User: The target is a GIY-YIG nuclease family protein from Bradyrhizobium: MPPYHQRDLQRQSEVPGPLVYLISTDNPEFVKIGFTTRLEGRLKSLQTASHVEPTVHLTIPGTVSLERELHRRFEAARYNREWFRLTEEIKTFIAAEGRG

The starting design is a 73-residue minibinder: QRLSPDDELMYEFYRMFDPLIDEAEDAIARAPTNEELVEVLRRLVERALAKAPPEERERYSEAFILFARSLLQ

In silico complex, binder last:
């Protein structure tokens, strides 16, 4: 639900704190592992680029170092730039972090 | 807990330039070659440095290099 859920995310994103995210868009076989200080703005740009509402698999409070660590950890799954194939290894990571 | 110098730099970079990065997201995703990606990044750098205080230009240029390296893999 784009507008109302964006409003809820805005309230949470107003708290200082950068996030690492794992998000899929139009092709569910791939996940973007990225970093933002403004999740709301990043979701809007991803929706505009892909013409679909993004699927947020996971967000993690963290820094660019965490993003780099995940890129290195999942390097074998890298498809292009910040996009990775959504492998069982990544799904397991998402499930483990989401139980949290 | 103290952030590393690189994490502090990249946090400030994203705080300042996330709106520009958001605008460029589609162009970054659609660039079919590293050459076209570099052109997208060059334009992003020009816009970002125009907003940066002159005394911070070297510092933010360093942050852009780190940002670009993550994309050109």
């Amino acid at each position: 639900m784009p507008p109302y859920h964006q409003r809820d995310l805005q309230r949470q994103s107003e708290v200082p704190g950068p996030l690492v995210y794992l998000i899929s868009t139009d092709n569910p076989e791939f996940v973007k592992i990225g970093f933002t200080t403004r999740l709301e703005g990043r979701l809007k740009s991803l929706q505009t680029a892909s013409h679909v509402e993004p699927t947020v698999h996971l967000t993690i409070p963290g820094t660019v170092s965490l993003e780099r660590e995940l890129h290195r950890r999942f390097e074998a799954a890298r498809y292009n730039r910040e996009w990775f194939r959504l492998t069982e290894e990544i799904k397991t990571f998402i499930a483990a972090e989401g139980r949290g | 807990q103290r952030l590393s110098p690189d994490d502090e730099l990249m946090y400030e970079f994203y705080r300042m330039f996330d709106p520009l990065i958001d605008e460029a997201e589609d162009a970054i995703a659609r660039a079919p070659t590293n050459e076209e990606l570099v052109e997208v990044l060059r334009r992003l750098v020009e816009r970002a440095l125009a907003k940066a205080p002159p005394e911070e230009r070297e510092r933010y240029s360093e942050a852009f290099i780190l940002f670009a390296r993550s994309l050109l893999q």

How does it sit?

Expert: Mostly along its first helix. Binder D7 hydrogen-bonds to target T63 and S65, M10 and Y14 lean on target V64, and D18, D22 and E25 face the target's basic R38, R42 and K32. Further along, binder A31 and L37 meet target R81. Every structure and binding verdict here comes from computation, not experiment. From now on, target residues are called such, and the rest are the binder's.

User: R15 rests on target T37, and D26 on target A49. Does R15S+D26L undermine what the design already does?

Expert: No, it is predicted to keep pace. S15 only grazes target T37, while L26 covers target T48 and A49. The changes may offset each other, or neither may matter much. The start remains the parent sequence, on which mutations are made.

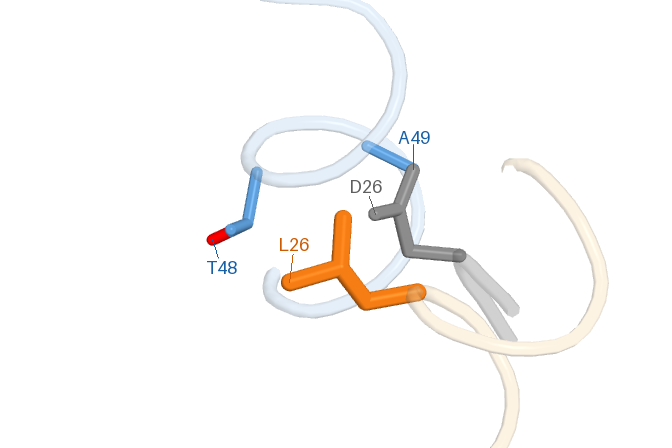
D26L beside target T48 and A49, with the old side chain gray, the new one orange and target residues blue. Throughout, dashed lines are the polar contacts of just the one model drawn; the description keeps to bonds found in a majority of the models.

User: P19 skims target R38, and D22 forms salt bridges with target R38 and R42. Does P19D+D22Y improve or spoil binding?

Expert: It is predicted to spoil it badly, and no reliable placement emerges. Tyrosine is bulky and cannot replace the charge between those arginines, a plausible cause, though this step doesn't separate the mutations.

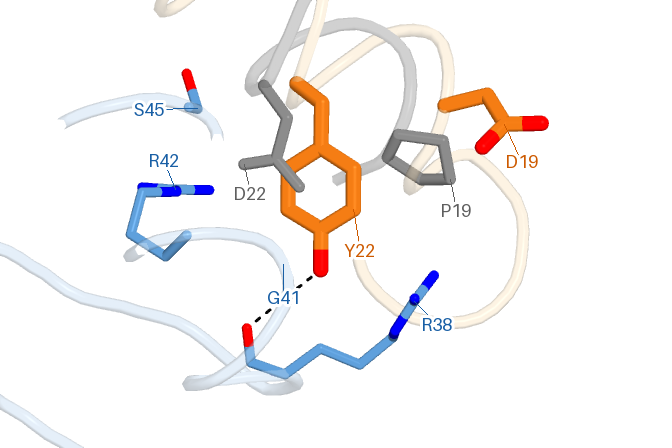
D22Y and P19D with target R38, G41, R42 and S45.

User: D7 bonds to target T63 and S65, Y11 lies against target P18 and T37, and Q73 touches target R78. Is D7W+Y11F+Q73L stronger or weaker?

Expert: Far weaker in the model, with no trustworthy pose. Tryptophan probably cannot reproduce the small aspartate's hydrogen bonds, but any of these mutations could contribute.

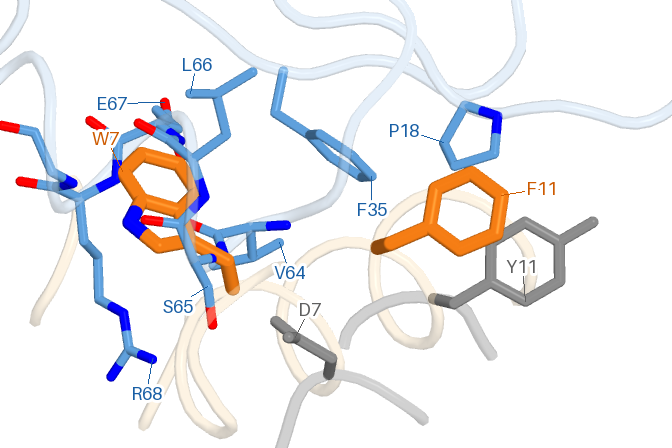
D7W and Y11F overlaid on the earlier pose, near target P18, F35 and V64 to E69.

User: E25 pairs with target K32 and touches target L46. Does changing it along with D7 and D26, as D7Y+E25Q+D26E, strengthen or weaken the complex?

Expert: It weakens the predicted complex greatly, leaving the docking uncertain. Removing the acids at both 7 and 25 may cost the helix its widely spaced anchors.

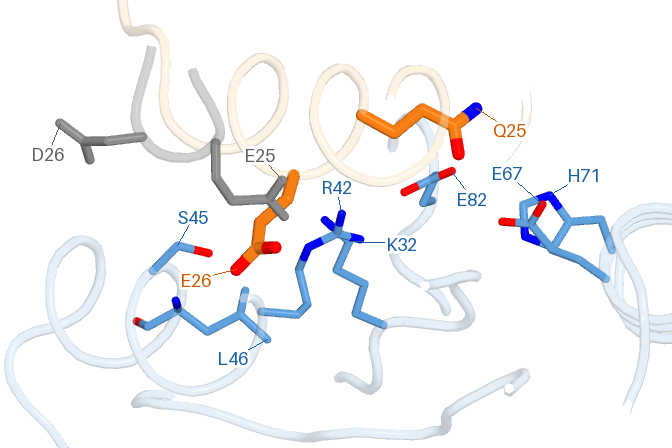
E25Q and D26E overlaid on the earlier pose, near target K32, R42, S45 and L46.

User: What happens if E25R+D26P replaces those same neighbours of target K32 and A49?

Expert: Predicted binding falls steeply, without a dependable pose. Arginine would bring positive charge toward target K32 and R42, and proline can strain a helix, so either could be responsible.

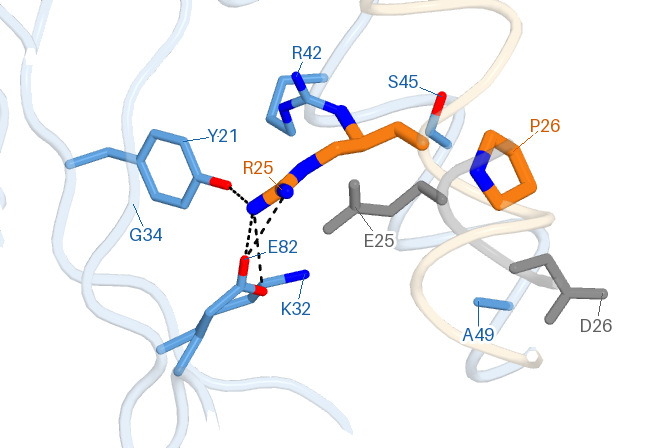
E25R and D26P with target K32, R42, S45, A49 and E82.

User: Does D22E+E25M, at the acids facing target R38, R42 and K32, undermine the parent sequence?

Expert: Yes, severely, by prediction, and the binder finds no clear position. Methionine cannot form a salt bridge, and glutamate at 22 keeps the charge but may reach too far.

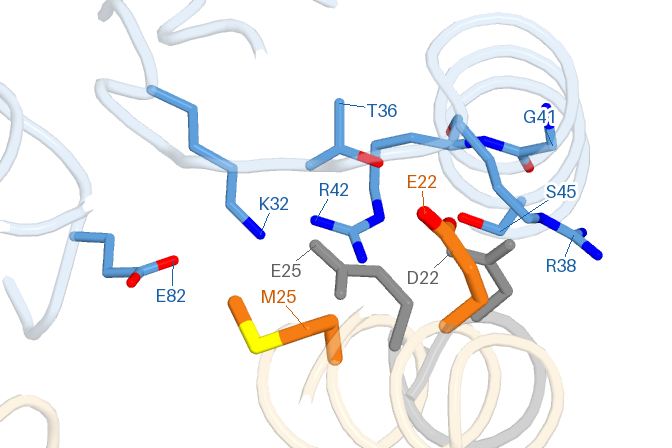
D22E and E25M overlaid on the earlier pose, near target K32, R38, R42 and S45.

User: Y11 still contacts target P18 and T37, and E25 target K32 and L46. Does Y11T+E25D improve or spoil things?

Expert: It improves predicted binding and becomes the parent sequence. T11 retains only target P18. D25 keeps the bridge to target K32, though it leaves target L46 and nears the like-charged target E82. The contacts don't explain the gain, but unlike the earlier replacements at 25, this one preserves the acid.

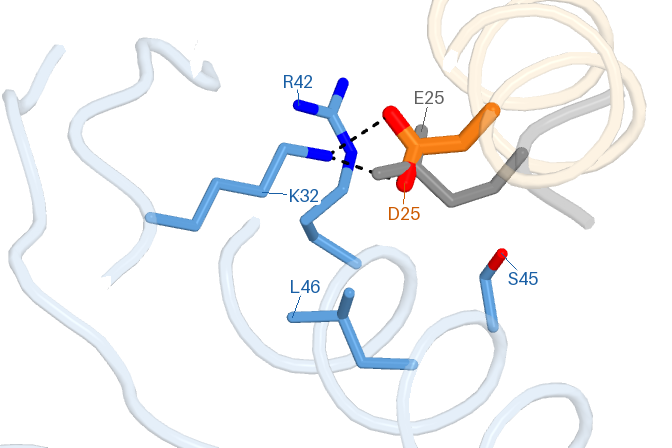
E25D with target K32, R42, S45 and L46.

User: I21 brushes target R42, and L37 lies along target R81. Stronger or weaker for I21H+L37K?

Expert: Much weaker, as computed, with no credible pose. Lysine may repel target R81, and losing these hydrophobic side chains could also loosen the binder's fold.

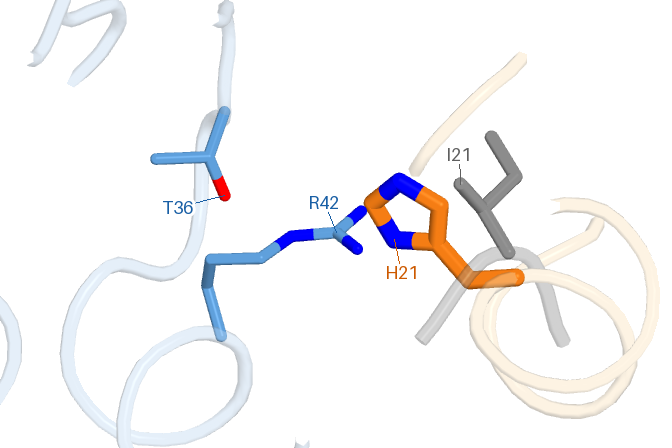
I21H with target T36 and R42.

User: R2 has no lasting target contact. Does R2E+L37Y, again changing the neighbour of target R81, strengthen or weaken the complex?

Expert: The modelled complex is far weaker, its arrangement unresolved. Both replacements of L37 accompany large losses, suggesting that leucine fits best, although neither comes alone.

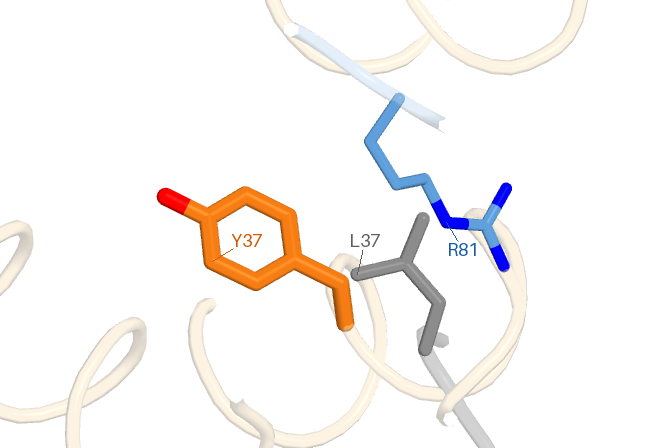
L37Y overlaid on the earlier pose, beside target R81.

User: P19 now makes no consistent contact, and A29 just reaches target N80 and W83. What does P19D+A29D do?

Expert: Binding is expected to increase, and the pair is carried forward. D19 bridges to target R38. D29 bridges to target K32 and hydrogen-bonds to target W83, despite nearby target E82. D18 trades its hydrogen bonds to target T36 and T37 for a bridge to target R38. Extra acids seem to suit this basic surface, and D22Y now looks the likelier cause of the earlier loss with P19D.

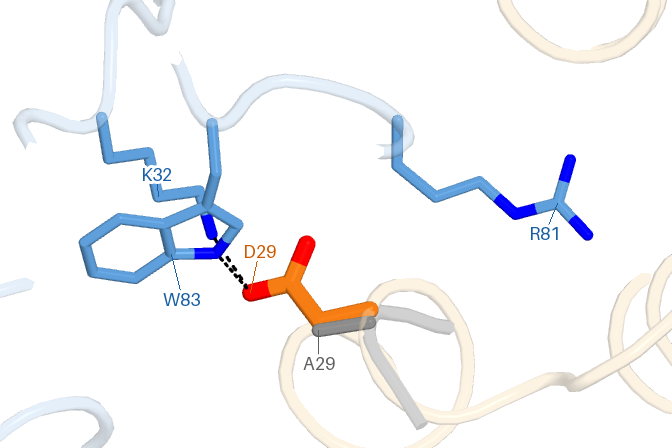
A29D with target K32, R81 and W83.

User: D19 has that bridge to target R38, and D26 still touches target A49. Does D19T+D26P undermine this parent sequence?

Expert: No, it is predicted to build on it, and takes its place. T19 gives up the bridge, P26 sits against target A49, and D22 settles onto target G41. Proline may suit the small nonpolar alanine or subtly reshape the helix. Its acceptance here points toward E25R in the earlier pairing.

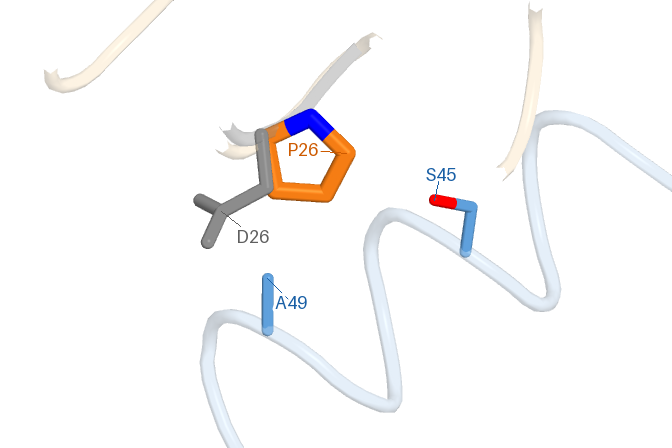
D26P with target S45 and A49.

User: D18 bridges to target R38, T19 hardly meets it, and L71 touches target E82. Does D18A+T19D+L71K improve or spoil binding?

Expert: The prediction improves, making this the parent sequence. D19 takes over target R38 from position 18, K71 forms a salt bridge with target E82, and D22 gains a hydrogen bond to the backbone of target R42. Lysine plausibly complements that glutamate better than leucine, but the credit belongs to the set.

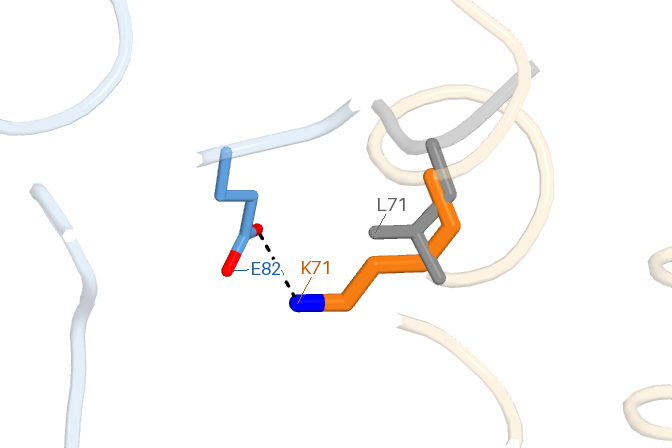
L71K with target E82.

User: L3 grazes target T63, and S70 has no regular contact. Is L3M+S70M stronger or weaker?

Expert: Neither: predicted binding is about equal, so the parent sequence stays. M3 reaches target T63 and M70 meets target V64, but these added contacts apparently contribute little.

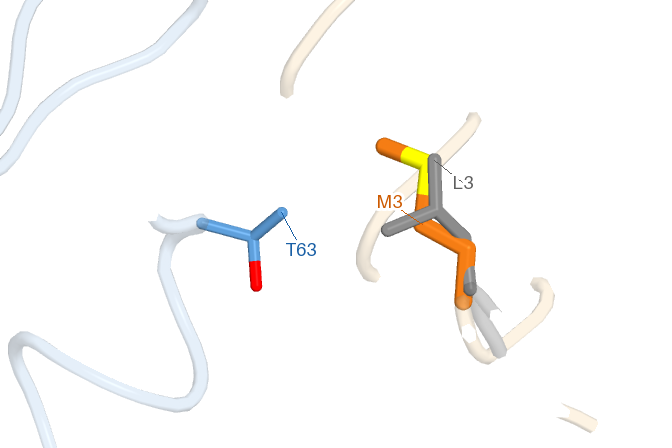
L3M with target T63.

User: R15 still rests on target T37. Does L3M+R15A+S70M strengthen or weaken the complex?

Expert: Neither, in the model, and it isn't kept. A15 still touches target T37, and M70 also meets target R68. As with serine earlier, the long arginine at 15 seems dispensable.

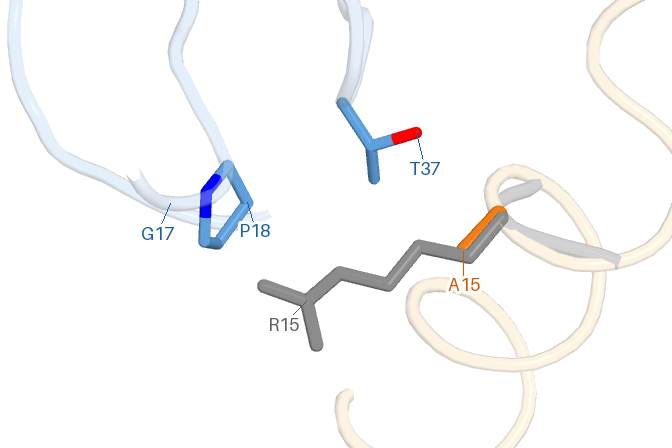
R15A with target G17, P18 and T37.

User: D7 hydrogen-bonds to target T63 and S65, and A31's backbone to target R81. What happens with D7A+A31G?

Expert: Predicted binding drops sharply and the binder shifts. A7 loses hold of the target, G31 only skims target N80, and Y14 and D22 shed contacts too. Alanine adds no bulk, so the missing hydrogen bonds may link all the losses involving D7, though glycine could also loosen the loop.

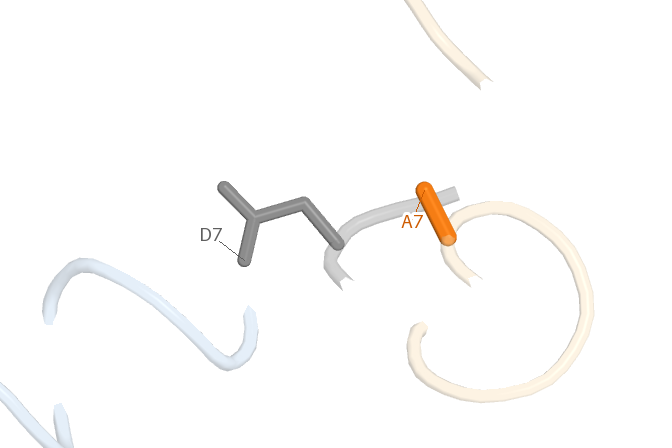
D7A with the old binder overlaid on the new pose and no target residue close enough to draw.

User: L3 again just brushes target T63, and S61, in the third helix, has no stable target contact. Does L3M+S61A undermine the parent sequence?

Expert: Yes, heavily, according to the prediction, which yields no convincing pose. L3M is tolerated alongside S70M, so suspicion falls on S61A, but the contacts offer no explanation.

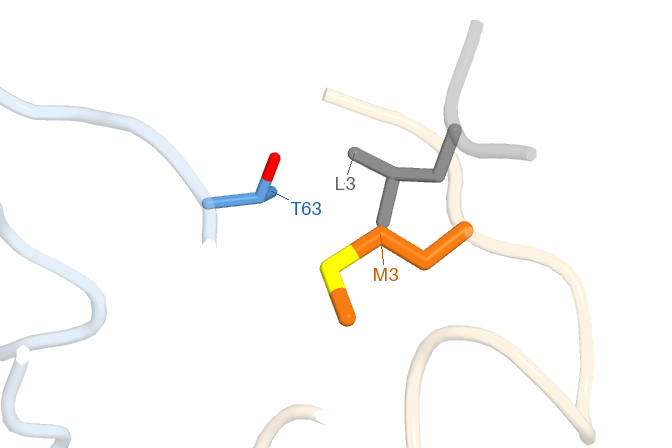
L3M overlaid on the earlier pose, beside target T63.

User: Which design is best overall?

Expert: The one carrying Y11T+D18A+P19D+E25D+D26P+A29D+L71K, predicted to bind far better than the start, with a confidently modelled interface: QRLSPDDELMTEFYRMFADLIDEADPAIDRAPTNEELVEVLRRLVERALAKAPPEERERYSEAFILFARSKLQ

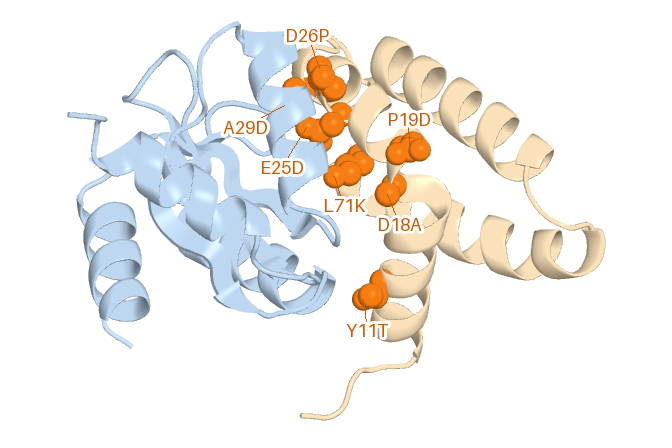
The final complex, with the target pale blue, the binder pale orange and side chains that differ from the start as orange spheres.

User: What does this target want from a binder?

Expert: The predictions favor a helix lined with short acids: D7 for target T63 and S65, D22 for target R38 and R42, D25 for target K32 and R42, and D29 for target K32 and W83. D19 can also serve target R38, but appears optional. Around these, they favor K71 opposite target E82, A31 and L37 beside target R81, and nonpolar contact from M10, Y14 and P26 with target V64, F35 and A49 respectively. Small side chains suffice at 11, 15 and 18.

They disfavor removing the acids at 7, 22 or 25, replacing L37 and, less explicably, changing S61. Since every step combines mutations, these preferences for individual positions remain inferences.